Designing a minibinder against a bacterial response regulator

The target is a response regulator from Alphaproteobacteria, possibly a single domain of the full protein.

Target sequence: MSLSLLNNSDCIKVIVAEDEPLIAWMLEDALSGMGLVVVGPFATVAEASTCVLSEDPQLAVLDVDLADGAVYPLADALHKKNVPLIFHTANTDRVDLKGRYDGSRVVLKPSNVTLLQSVVEDACSRLRA

The starting binder has 65 residues: SPAEQYAKKKKLLELFAEKYGERGEEALRMFENGASDEEILAAIESVPNSDIAVVYFQNIVELAQ

Co-folded model of the target and the binder:
């Protein structure tokens, strides 16, 4: 529980889970360029899950398929903590992400960096409101 | 900025070369030797399964306008 009175609005931490190095680099570059603190990118659910507890991220950008399996255990844990989820994935026709994670957004790969940044900026605006 | 754009292109091509070996290394060498963006895109497109790299390189080029 509980956050210090002094710290939430100055630093939005975004956890990034993506196992393709080129895409991971693009995400880190694009999100850092928006002034966000990137936690990761992580290629595995295991690594990302370890860091959720210590870093307490406020936003998530997640691929569905990671090196050690599908992202759902991580997404479930983040969703339970009310962390907004943005799925950055190649295909959504096999899983109802928005039904499973109410309020989540989906950005298809490959995407224009501007589109991804606009979806992330909208989420950040809601966090700061 | 032109320097920031150059660095992004170089990083992308380094990651591309790491994934695709000799074919990817050719695109990086062309970049380092001053080839045009069009020539570099053509080199990337010549590699099977290169569509992600093409999209990101084009995004970098578009931001330079």
């Amino acid at each position: 529980m509980s956050l210090s009175l002094l710290n939430n609005s100055d630093c939005i931490k975004v956890i990034v889970a993506e196992d393709e190095p080129l895409i991971a680099w693009m995400l880190e570059d694009a999100l850092s360029g928006m002034g966000l603190v990137v936690v990761g990118p992580f290629a595995t659910v295991a690594e990302a899950s370890t860091c959720v507890l210590s870093e307490d991220p406020q936003l998530a950008v997640l691929d569905v398929d990671l090196a050690d399996g599908a992202v759902y255990p991580l997404a479930d844990a983040l969703h339970k903590k009310n962390v907004p989820l943005i799925f950055h994935t190649a295909n959504t026709d096999r899983v109802d992400l928005k039904g499973r994670y109410d309020g989540s957004r989906v950005v298809l790969k490959p995407s224009n960096v501007t589109l991804l940044q606009s979806v992330v900026e909208d989420a950040c605006s809601r966090l700061r409101a | 900025s032109p320097a920031e754009q150059y660095a992004k292109k170089k990083k992308l091509l380094e990651l591309f070369a790491e994934k695709y070996g000799e074919r990817g290394e050719e695109a990086l060498r062309m970049f380092e030797n001053g080839a045009s963006d069009e020539e570099i895109l053509a080199a990337i497109e010549s590699v099977p399964n290169s569509d992600i790299a093409v999209v990101y390189f084009q995004n970098i080029v578009e931001l330079a306008q």

The target site combines a largely hydrophobic helical stretch (P21, L22, I23, W25, M26, A30), flanked by acidic E20 and D29, with the loop from K109 to N112 and helical V113 and T114. All structures and outcomes here come from computation, and none has been checked by experiment. Each variant carries swaps in the binder and is compared with the incumbent, the best design so far.

We begin with S46->T in helix 3, where serine makes no lasting target contact. The swap leaves predicted binding about the same. Threonine also stays clear of the target, and the starting design remains the incumbent.

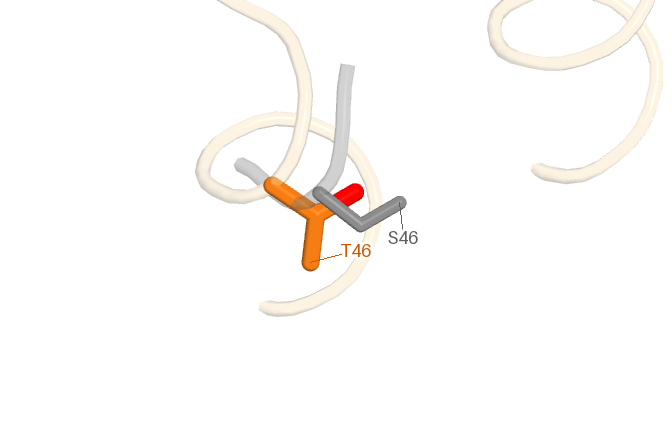
S46->T, with the old side chain gray and the new one orange; target residues, otherwise blue, are too distant to appear. Throughout, dashed lines are the polar contacts of just the one model drawn; the text follows the consensus of the predictions, so the two can differ.

Next come K8->I and Y56->L. K8 touches target W25 and forms a salt bridge with D29, while Y56 rests on target I23 and M26. I read the prediction as a large loss for binding. No reliable pose emerges, and either the lost charge or the lost ring could be responsible.

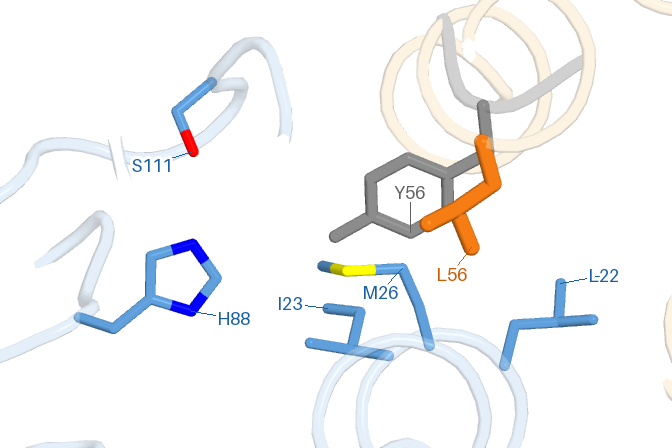
Y56->L beside target L22, I23 and M26.

In helix 1, K11->R and L12->R replace a lysine lying against target W25 and a leucine grazing L22 and W25. So edited, the binder is expected to bind much more strongly, and it becomes the incumbent. R11 has no stable contact, but R12 lies on target W25 and pairs with D29. The pose shifts: binder K8 leaves those residues and I52 leaves target I23, while Y56 reaches target P110 and N59 gains target M26 and a hydrogen bond to the S111 backbone. Arginine plausibly suits an aromatic ring beside an acid, although neither swap is tested alone.

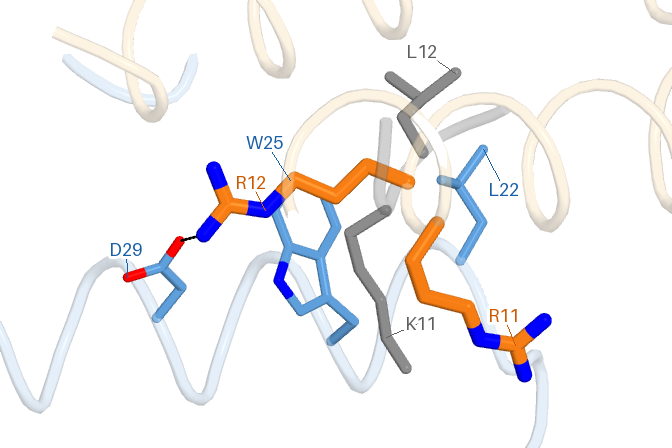
L12->R and K11->R with target L22, W25 and D29.

Now combine R12->T, F16->M and E62->F. R12 holds target W25 and D29, F16 brushes L22, and E62 touches V113 and hydrogen-bonds to T114. With these swaps, modelled binding weakens sharply. The binder has no dependable placement, perhaps because polar links vanish from both contacting helices.

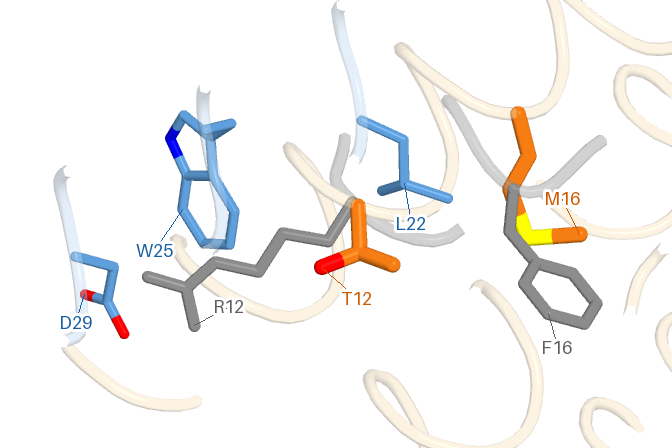
R12->T and F16->M near target L22, W25 and D29.

Consider R12->Q, Y56->M and L63->Q. Besides the arginine paired with target D29, these replace a ring covering target L22, I23, M26 and P110 and a leucine against M26, A30 and V113. The predicted call is greatly reduced binding. No trustworthy pose results; losing charge and hydrophobic surface together may be the cause.

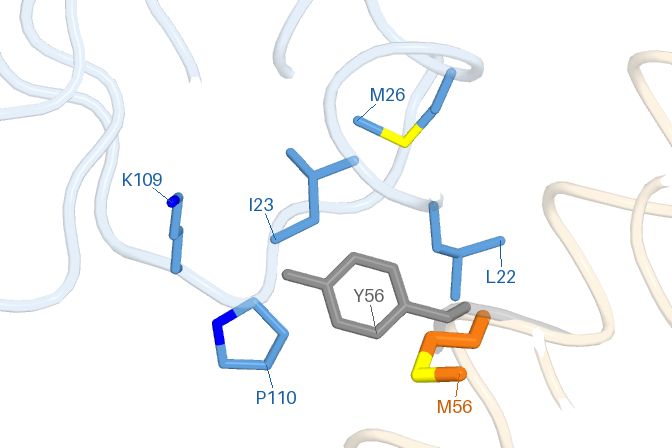
Y56->M laid onto the earlier pose, near target L22, I23, M26 and P110.

L63->I alone changes that leucine against target M26, A30 and V113. Swapped into the incumbent, it is predicted to impair binding severely. Isoleucine keeps target M26 and V113, loses A30 and adds W25 and D29, while binder L15 gains target P21. Branching near the backbone may suit the helix poorly, but the contacts alone do not explain so large a drop.

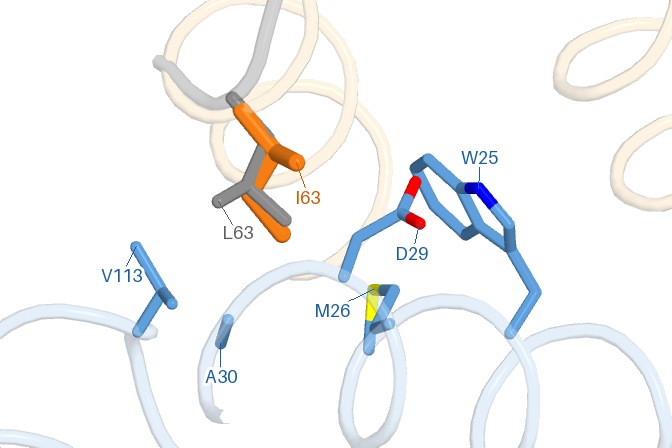
L63->I among target W25, M26, D29, A30 and V113.

N59->T replaces an asparagine that touches target M26, N112 and V113 and hydrogen-bonds to the backbone of S111 and V113. As computed, this is a large loss for binding. The pose becomes uncertain, probably because threonine cannot reproduce the amide's reach and hydrogen bonding.

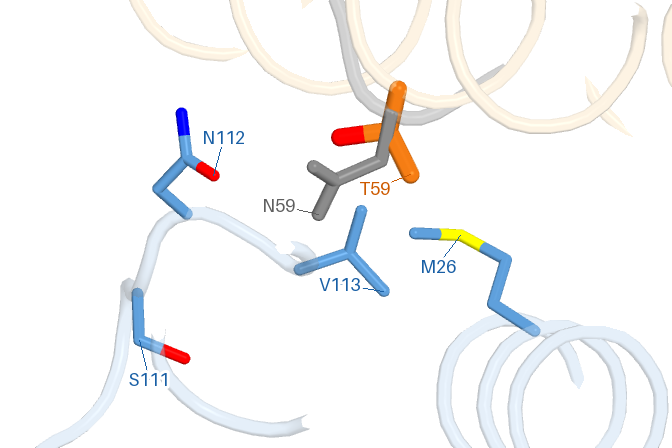
N59->T beside target M26, S111, N112 and V113.

I52->S changes a helix 4 residue resting on target P110. With this swap the binder is predicted to bind more strongly, and the variant becomes the incumbent. Serine still touches P110, so the contacts offer no clear explanation. A bulky hydrophobic group may simply be unnecessary here.

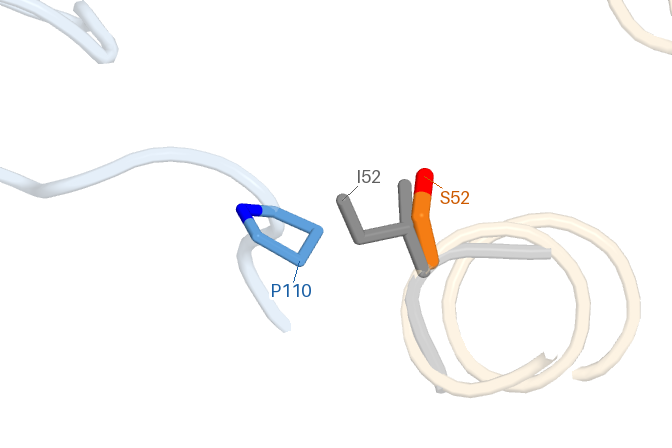
I52->S next to target P110.

R12->Y exchanges the arginine on target W25 and D29 for an aromatic residue. Predicted binding weakens greatly, and no convincing pose is found. The swap removes the charge that pairs with D29, but without a pose we cannot tell how the ring itself fits.

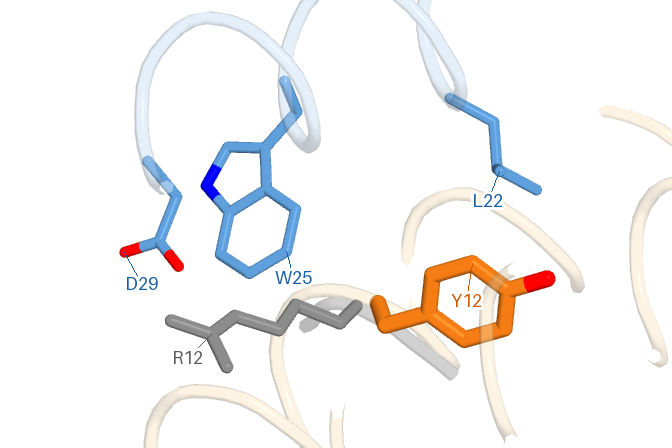
R12->Y near target L22, W25 and D29.

N59->W puts a large ring in place of the amide bonded to the backbone of target S111 and V113. The prediction is reduced binding. Tryptophan reaches target L27 and L116 and keeps the S111 bond, but loses the bond to V113. Binder R11 gains target W25, while K19 and Y56 leave target L22 and E62 loses its bond to T114. The added packing apparently fails to repay these losses.

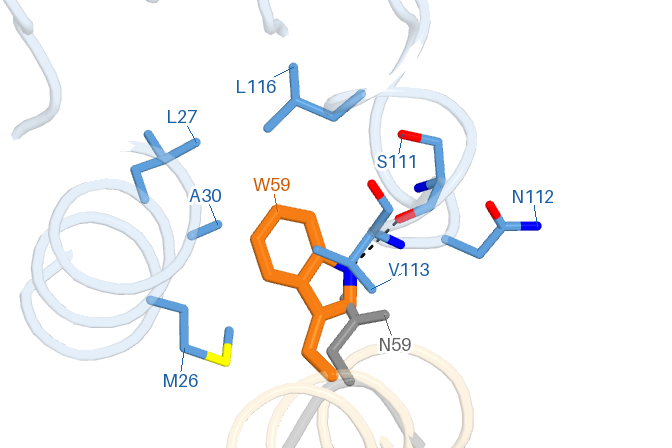
N59->W among target M26, L27, S111, V113 and L116.

Take K8->E, V55->A and L63->F together. In the incumbent, K8 again pairs with target D29, V55 sits on P110 and S111, and L63 meets M26, A30 and V113. These swaps badly impair modelled binding, leaving no reliable pose. Repulsion from D29, lost loop packing and crowding by phenylalanine are all possible causes.

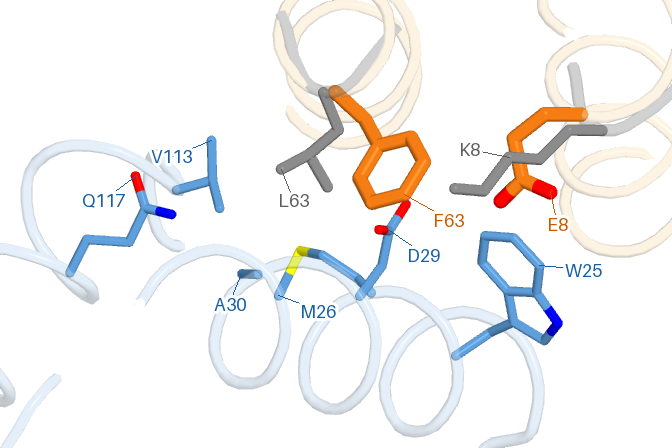
L63->F and K8->E laid onto the earlier pose, near target M26, D29, A30 and V113.

Y56->I removes the ring spanning target L22, I23, M26 and P110. I read this prediction as a loss for binding. Isoleucine retains only L22, which suggests that it is too short to bridge the target's helix and loop.

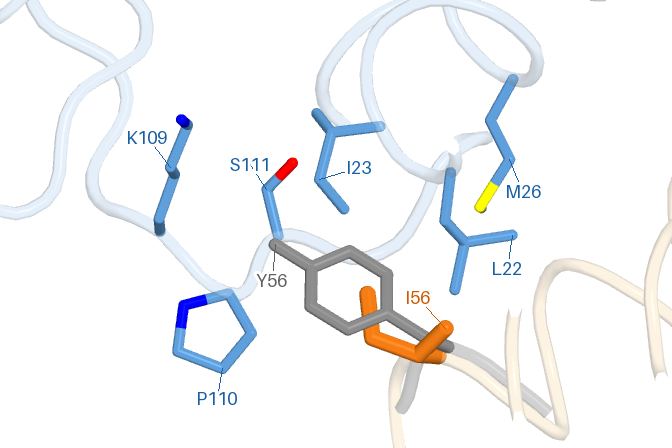
Y56->I with target L22, I23, M26 and P110.

R12->L and N59->Q alter the arginine on target W25 and D29 and the amide bonded to S111 and V113. So edited, the binder is expected to bind far less strongly. Leucine touches target L22 and W25 with no salt bridge, and glutamine keeps the V113 bond but loses M26 and the S111 bond. Binder R11 gains target W25, but K19, V55 and Y56 lose target L22, S111 and P110, respectively. Both helices seem less well anchored.

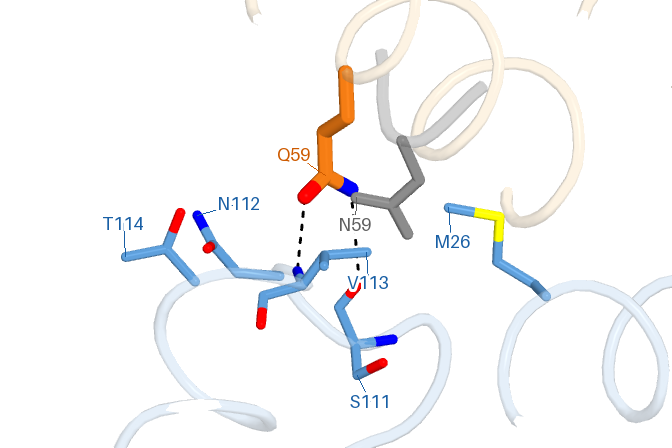
N59->Q beside target M26, S111, N112 and V113.

Another variant combines R12->Y, E25->K and S46->T. R12 engages target W25 and D29, whereas binder E25 and S46 have no lasting target contact. Predicted binding improves, and all three swaps enter the incumbent. Y12 spreads over target L22, W25, M26 and D29 and hydrogen-bonds to D29. Binder R11 gains target W25 and L63 gains D29, while K19 and Y56 leave target L22. Since the tyrosine swap alone fares badly, one or both companions seem to matter, yet neither engages the target, so the contacts do not show how.

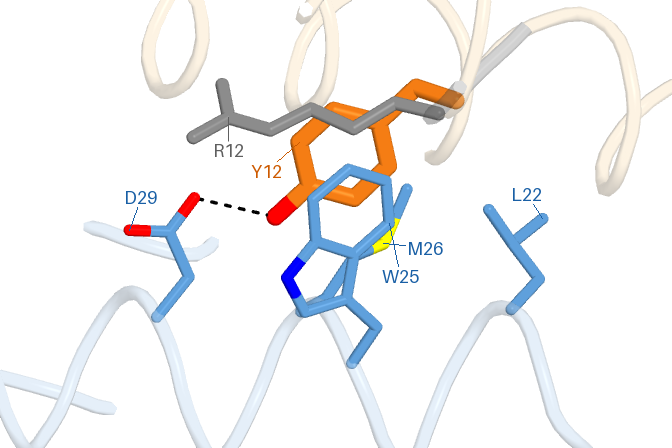
R12->Y with target L22, W25, M26 and D29.

Y12->L, K19->R and N59->Q replace that tyrosine, the lysine paired with target E20, and the asparagine bonded to the target backbone. The predicted call is much weaker binding. L12 keeps only target W25, R19 has no stable partner, and Q59 touches target N112 and V113 without hydrogen bonds. Binder Y56 regains target L22, but V55, I60 and E62 lose their packing against target S111, M26 and V113, respectively. The missing polar links probably contribute.

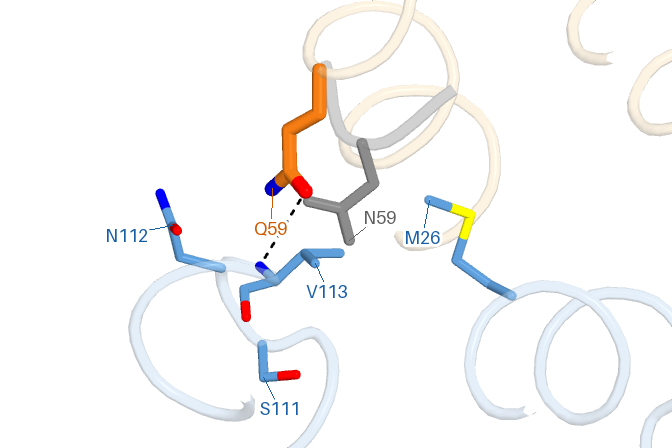
N59->Q near target M26, S111, N112 and V113.

R11->Y, Y12->M and L15->W change residues gathered around target W25, with Y12 also bonded to target D29 and L15 covering P21 and L22. Swapped into the incumbent, they are predicted to impair binding severely. No dependable pose remains, possibly because the new rings crowd the target helix and the tyrosine's hydrogen bond is gone.

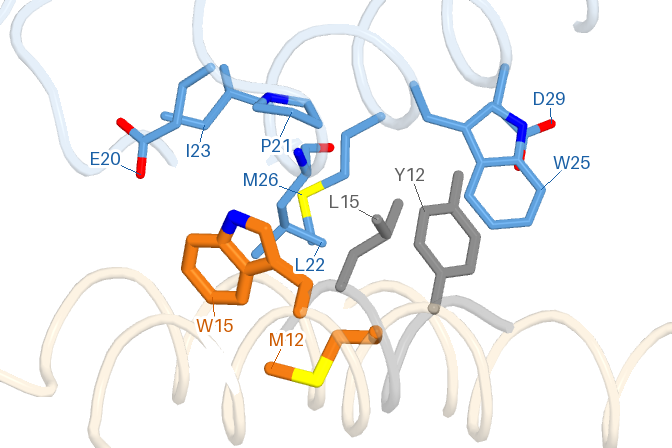
Y12->M and L15->W laid onto the earlier pose, near target P21, L22, W25 and D29.

The best design overall carries K11->R, L12->Y, E25->K, S46->T and I52->S. Its interface is confidently modelled, and its predicted binding is far better than that of the start.

Final sequence: SPAEQYAKKKRYLELFAEKYGERGKEALRMFENGASDEEILAAIETVPNSDSAVVYFQNIVELAQ

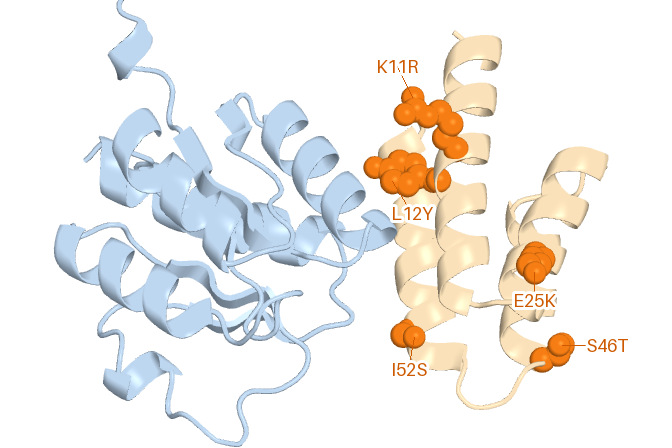
The final complex, with the target pale blue, the binder pale orange and the changed side chains as orange spheres.

The predictions favor a binder that covers the target's hydrophobic patch with helices 1 and 4 and meets the polar groups around it. In helix 1, binder K8 and K19 pair with target D29 and E20, and L15 covers target P21, L22 and W25. Position 12 does best when it both lies on target W25 and bonds to D29, as arginine does, or as tyrosine does when accompanied by binder K25 and T46.

In helix 4, the predictions favor a small serine at 52, tyrosine at 56 to span helix and loop, asparagine at 59 to bond with the target backbone, and leucine at 63 against target M26, A30 and V113, with binder E62 bonding to target T114. They argue against shrinking position 56, resizing the side chain at 59 or removing the partners of the target's acids. Even leucine to isoleucine at 63 is predicted to be costly, and touching more target residues does not by itself improve a design.